# Nanobody mutations against an Xcc1710-like domain

An isoleucine in a loop just past a short helix is the landmark of this site on an Xcc1710-like domain-containing protein from Pseudomonadota. The binder was a nanobody, numbered here sequentially along its chain. All structures and binding changes came from computational modelling, and none was measured.

Target: MVTADRKVIQSYGKNGFKISNENFTGPILVFPSLVTAWDVPETPKDLEITHFAPLIGADDVDVVLFGGGEKAVFLPPDIREMLNAQGLAVESMDTGAACRTYNVLLAEERRIAAALYPTQ

Starting nanobody: QVQLVESGGGLVQAGGSLRLSCTASGRSLSKFPLAWFRQAPGKERDRVSAIAPKPDVTWYHDSVKGRFTISRDNAKNTVYLQMNSLKPEDTAVYYCAAKERPPEKEGGSTFYWGQGTQVTVSS

The predicted pose of the binder on its target:
Amino acid sequence: MVTADRKVIQSYGKNGFKISNENFTGPILVFPSLVTAWDVPETPKDLEITHFAPLIGADDVDVVLFGGGEKAVFLPPDIREMLNAQGLAVESMDTGAACRTYNVLLAEERRIAAALYPTQ
Amino acid sequence: QVQLVESGGGLVQAGGSLRLSCTASGRSLSKFPLAWFRQAPGKERDRVSAIAPKPDVTWYHDSVKGRFTISRDNAKNTVYLQMNSLKPEDTAVYYCAAKERPPEKEGGSTFYWGQGTQVTVSS
């Protein structure tokens, strides 16, 4: 079961997300214990390795779900390889799928994070 | 198996600087993501800074960005944390950590932790 302190994604949409009764605008990073704004370009195609720096050495994450917006977006091989070198498994999908999968895996007590763009 | 030993902590006045070192034995740090964490009395352990193995992408918690610098020296099997403009709020035990890739079937990562080094910043 998810404890009261863990961050659960309640809704998502065009402008942002509602997570554990708080609203967030724009792209976000969701960790089990923390939600933060994700300082990234408006489009996923402009993502660079440095945008994933907040995941380096995180002690509560083994898997990252990447929600690229309304549709799944392929991460370039160099970004995927860098994340894999961090000990992170990366799964790309649309934002809705990422939100739903994150909640399921969080409830299973998996060490999971979500890196999310809003939907269009 | 990795053994990590921190050094360089101590008492310093606000505004001062310290450089923490963490040296590994047993295995090379060159392929590990490395991080510094800190734990203040009564608080949870928080990640302060991290550095990727290649390329050397770095991350800093907002509370230390611009004041702290993480670096690694693979030849010395050592990671450093240069701490400038120290504040009383930086008072904590600082821990060096290395993250090992999780076994595929187990799904969890292993962290190797040092024993910690105390940093105390007086006002």

At the start, the binder's Ala50, Ala52 and Val57 lay against that isoleucine, target Ile56. Binder Arg47 hydrogen-bonded to the backbone of target Pro54 and Ile56, and binder Lys99 to that of target Ala58 and Val61. Every mutation was made in the binder, and each design was built on and compared with the current lead.

## Design 1: p.Pro53Arg, p.Pro55Arg and p.Lys99Ser

The predicted effect of these mutations on binding was strongly unfavorable, and they were dropped. No reliable pose emerged. In CDR2, Pro53 had grazed target Ala85 and Gln86, and Pro55 had rested on target Ile49. A charge beside that isoleucine could have been costly, as could a CDR3 serine too short for Lys99's backbone hydrogen bonds.

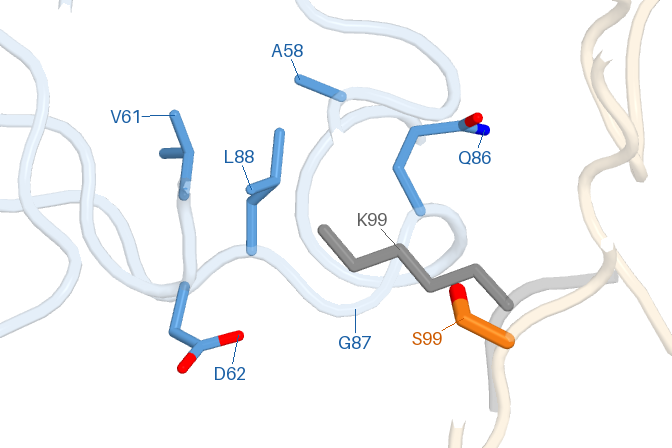
p.Lys99Ser is overlaid on the earlier pose near target Ala58 and Val61, with the old side chain gray, the new one orange and target residues blue. Only one of the repeated predictions is pictured each time, with dashes for its possible hydrogen bonds; the text counts only contacts that most of the models share.

## Design 2: p.Phe111Met

The modelled outcome of p.Phe111Met was improved binding, making this the current lead. The CDR3 phenylalanine had covered target Gly57 and Asp59. Methionine kept the Asp59 contact, while binder Lys99 took up Gly57. A slimmer, flexible side chain may have let its neighbor settle against the loop.

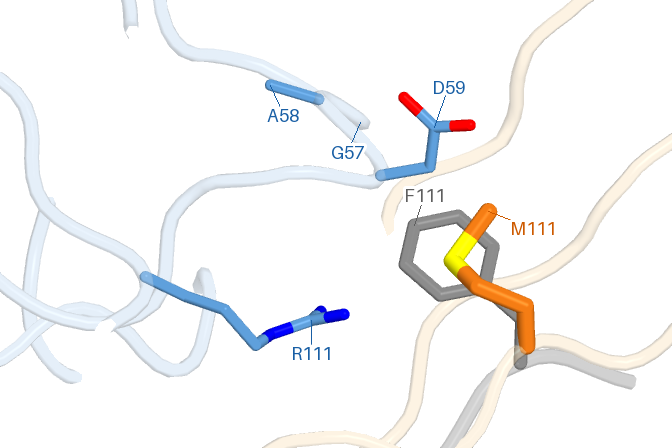
p.Phe111Met is shown with target Gly57, Ala58 and Asp59.

## Design 3: p.Thr58Leu

The p.Thr58Leu variant was predicted to bind less well and was set aside. Both residues only brushed target Ala53, but binder Val57 next door lost its contact with target Thr50. The change may have shifted CDR2 without adding any packing in return.

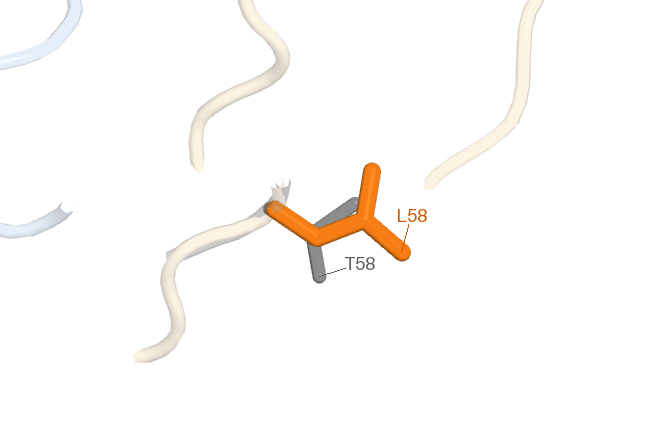
p.Thr58Leu is shown with no target residue close enough to draw.

## Design 4: p.Ala52Arg

Taken alone, p.Ala52Arg was expected to bind far less tightly than the current lead, and it was discarded. Alanine's methyl group had sat against target Ile56, whereas arginine gave no credible pose. This hydrophobic spot in CDR2 probably lacked room for a long, charged side chain.

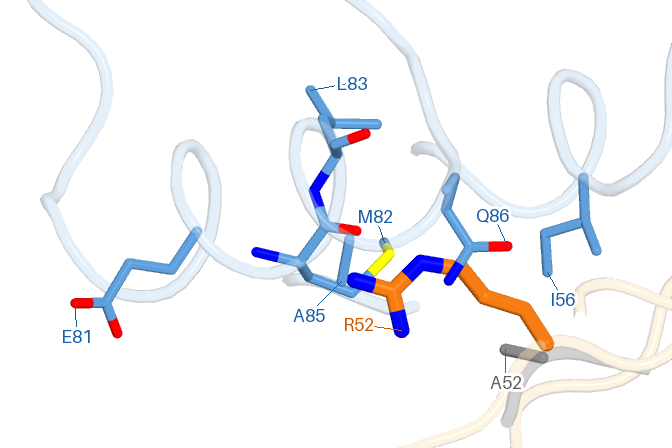
p.Ala52Arg is overlaid on the earlier pose near target Ile56, Met82 and Gln86.

## Design 5: p.Ala52Trp and p.Ser109Asp

The computed effect of this pair was strongly unfavorable, so the current lead stood. The complex could not be modelled with confidence. Tryptophan may have crowded target Ile56. In CDR3, Ser109 had hydrogen-bonded to target Asp62 and Arg111, and aspartate there risked repelling Asp62. Either mutation could have been responsible.

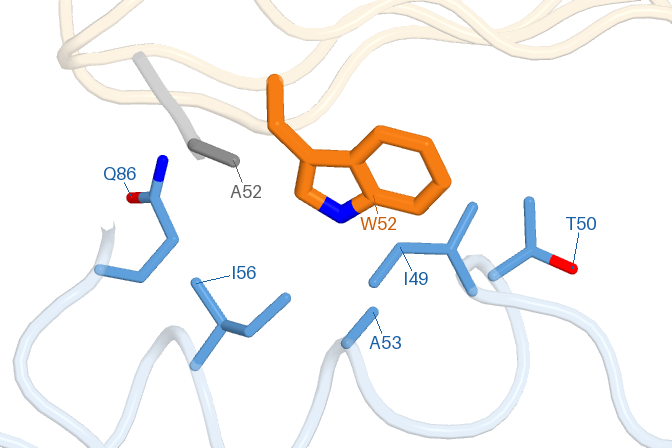
p.Ala52Trp is shown with target Ile49, Ala53, Ile56 and Gln86.

## Design 6: p.Pro33Thr and p.Met111Glu

The predicted outcome was a large loss of binding, and neither mutation was kept. Pro33 in CDR1 had leaned on target Gln86, and Met111 on target Asp59, but the variant found no convincing pose. Glutamate beside Asp59 suggested charge repulsion, although the threonine could also have contributed.

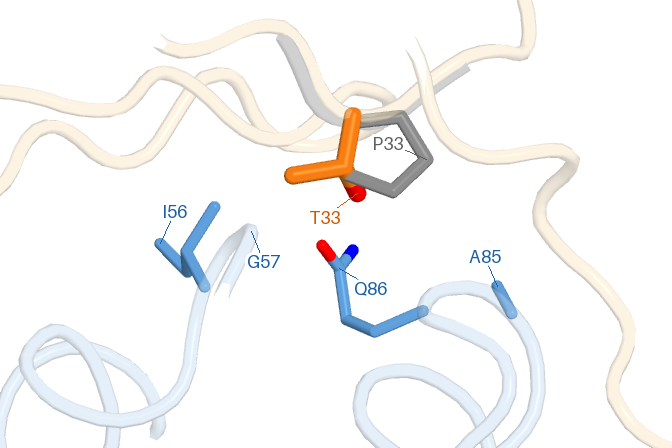
p.Pro33Thr is overlaid on the earlier pose near target Ile56 and Gln86.

## Design 7: p.Pro33Ala, p.Pro53Arg and p.Pro55Leu

This variant was predicted to be better able to bind and became the current lead. Ala33 only skimmed target Ile56 and Gln86. Arg53, however, lay against target Ala85 and hydrogen-bonded through its backbone to Gln86, plausibly using the amide hydrogen that proline lacks. Leu55 kept target Ile49 and reached Met82, a good match of hydrophobic side chains.

Binder Lys99 and Ser109 also gained contact with target Gly87, and binder Trp113 with target Asp59. Hydrogen bonds from binder Arg101 to the target Asp62 backbone and from Ser109 to target Arg111 were lost. No single mutation could be credited, but Arg53 was evidently tolerable here, pointing suspicion toward its partners in design 1.

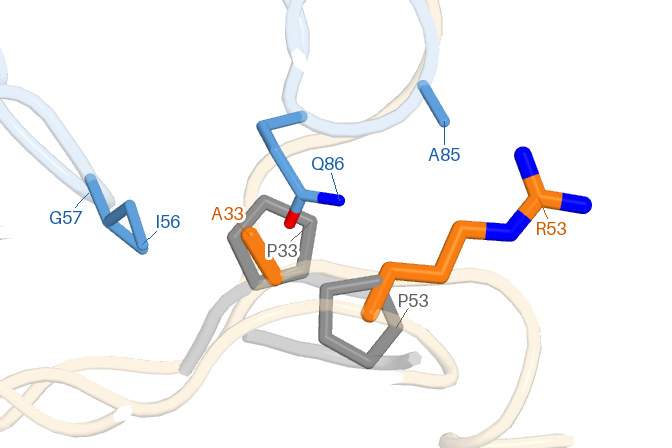
p.Pro33Ala and p.Pro53Arg are shown with target Ile56, Ala85 and Gln86.

## Design 8: p.Ala52Gly and p.Ser109Ala

This pair was expected to bind about as tightly as the current lead and was not adopted. Gly52 made only glancing contact with target Ile56 and Gln86. Ala109 lost serine's side-chain hydrogen bond to target Asp62 but kept the backbone one and the Gly87 contact, and binder Pro102 also settled on Gly87. Both positions seemed to accept smaller residues.

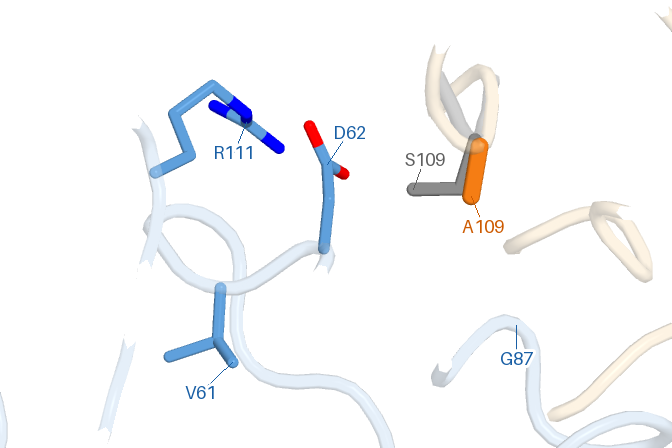
p.Ser109Ala is shown with target Asp62, Gly87 and Arg111.

## Design 9: p.Lys105Arg

The predicted effect of p.Lys105Arg was essentially null, and it was not retained. This CDR3 position kept its positive charge and had no lasting target contact with either residue.

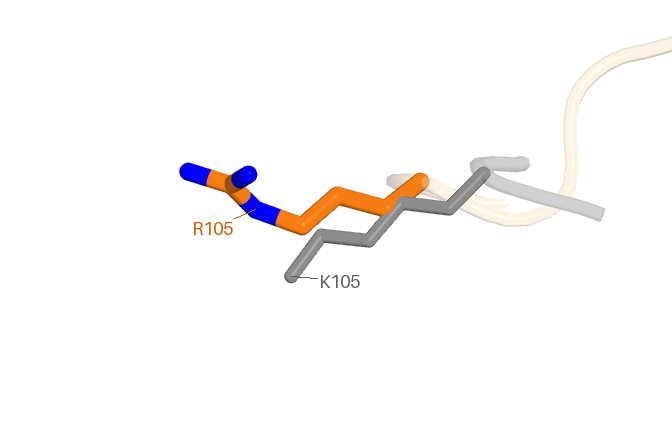
p.Lys105Arg is shown with no target residue in drawing range.

## Design 10: p.Thr58Val and p.Ser109Asp

The modelled outcome was a loss of binding, and both mutations were dropped. Val58, like threonine, merely brushed target Ala53. Asp109 gave up the hydrogen bonds to target Asp62 and the contact with Gly87, although binder Pro102 moved against Gly87. Repulsion from Asp62 was plausible, but position 58 had already proved sensitive, so the cost may have been shared.

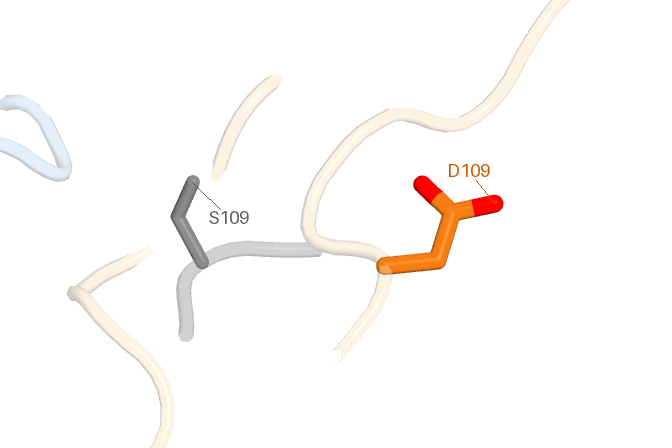
p.Ser109Asp is shown with the old binder overlaid on the new pose and no target residue near enough to draw.

## Design 11: p.Thr110Ile

The p.Thr110Ile variant was predicted to bind about equally well, leaving the current lead in place. Neither residue at this CDR3 position steadily touched the target. Binder Lys99 lost contact with target Gly87 at no apparent cost.

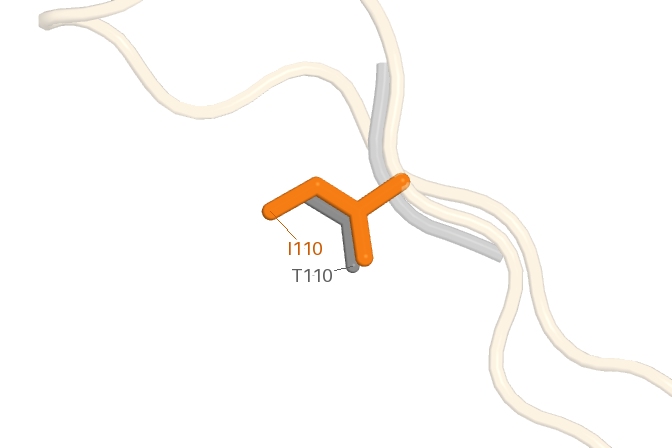
p.Thr110Ile is shown with no target residue close enough to draw.

## Design 12: p.Lys31Glu, p.Glu106Pro and p.Met111Val

Together, these mutations were expected to match the current lead, and they were not carried forward. Positions 31 in CDR1 and 106 in CDR3 remained without steady target contact. Valine preserved the packing on target Asp59. Binder Ala35 gained target Gly57, while binder Arg53 slipped off target Ala85 and Ser109 off target Gly87, changes that may have offset each other.

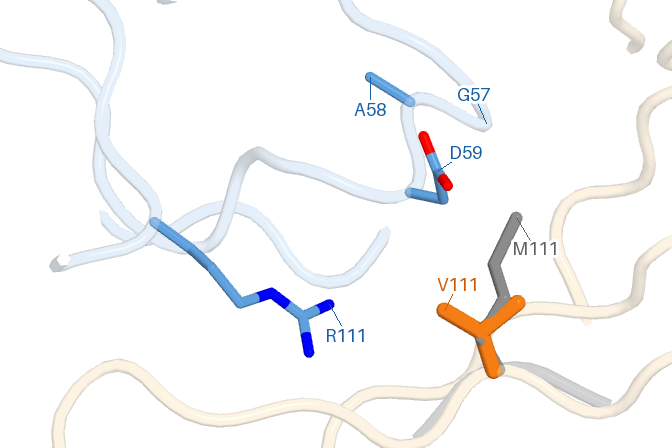
p.Met111Val is shown with target Gly57, Ala58 and Asp59.

## Design 13: p.Lys54Gly and p.Pro102Asp

The computed effect of this pair was favorable, and it became the current lead. Position 54 in CDR2 had no stable target contact before or after, and Asp102 in CDR3 lost proline's faint touch on target Gly87. The contacts did not explain the gain; altered loop flexibility or charge remained a conjecture.

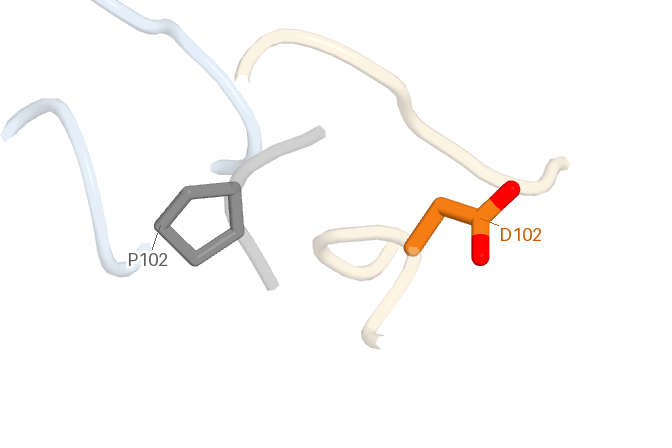
p.Pro102Asp is shown with the old binder overlaid on the new pose and no target residue in drawing range.

## Design 14: p.Trp59Phe

The predicted outcome of p.Trp59Phe was no appreciable change, so tryptophan stayed. Both rings in CDR2 lay on target Ala53 and Pro54, suggesting that the smaller aromatic sufficed. Binder Val57 traded target Ile56 for Ile49.

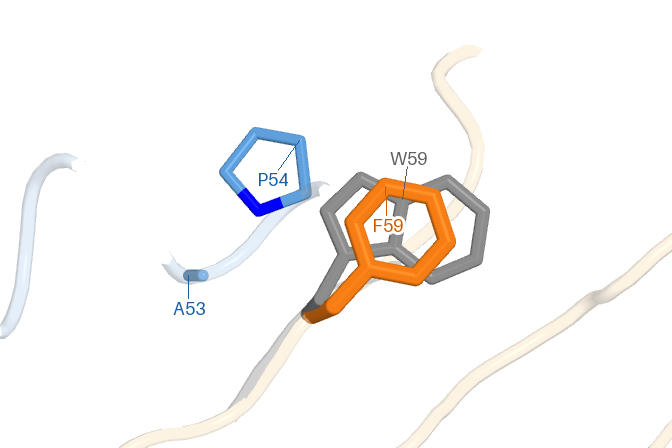
p.Trp59Phe is shown with target Ala53 and Pro54.

## Design 15: p.Arg101Asn

The p.Arg101Asn variant was modelled as about equally able to bind and was not adopted. The CDR3 arginine had grazed target Asn84 and Gly87, whereas asparagine hydrogen-bonded to Asn84. That bond may have gained little over bonding to water.

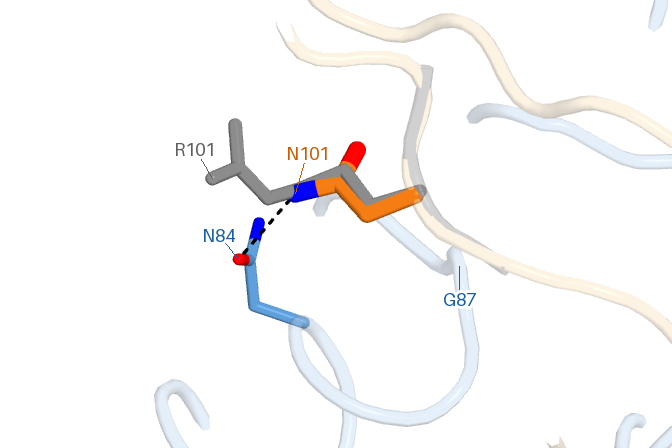
p.Arg101Asn is shown with target Asn84 and Gly87.

## The resulting nanobody

Design 13 was the best overall, with a confidently modelled interface and far better predicted binding than the start. It carried p.Pro33Ala, p.Pro53Arg, p.Lys54Gly, p.Pro55Leu, p.Pro102Asp and p.Phe111Met.

Final sequence: QVQLVESGGGLVQAGGSLRLSCTASGRSLSKFALAWFRQAPGKERDRVSAIARGLDVTWYHDSVKGRFTISRDNAKNTVYLQMNSLKPEDTAVYYCAAKERDPEKEGGSTMYWGQGTQVTVSS

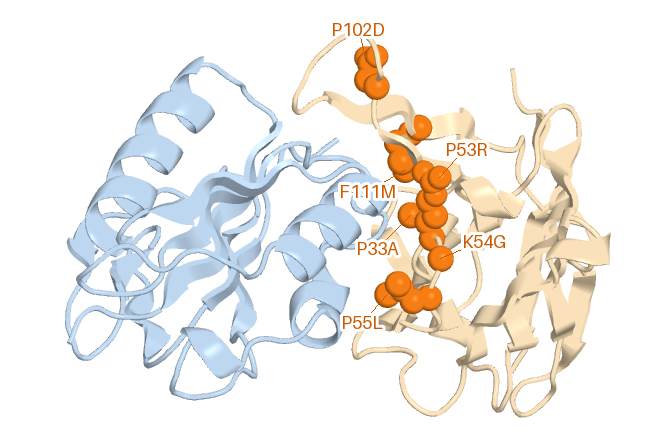
The final complex is shown with the target pale blue, the binder pale orange and the mutated side chains as orange spheres.

## What the target wants

The predictions favored small nonpolar residues around target Ile56, supplied by binder Ala50, Ala52 and Val57, and an aromatic ring at binder 59 over target Ala53 and Pro54. As part of one combined change, they favored binder Leu55 against target Ile49 and Met82, with Arg53 beside target Ala85 and Gln86.

Along the target's loop, binder Arg47 and Lys99 supplied hydrogen bonds to the backbone, though neither was tested alone. Binder Phe37, Trp113 and position 111 packed on target Asp59, with methionine preferred to phenylalanine at 111 and valine apparently tolerated. Small, neutral residues at binder 109 kept a backbone hydrogen bond to target Asp62.

The predictions argued against bulk at binder 52 and leucine in place of binder Thr58. Less directly, since these came only in combinations, they disfavored acidic residues at binder 109 and 111, next to the target's Asp62 and Asp59.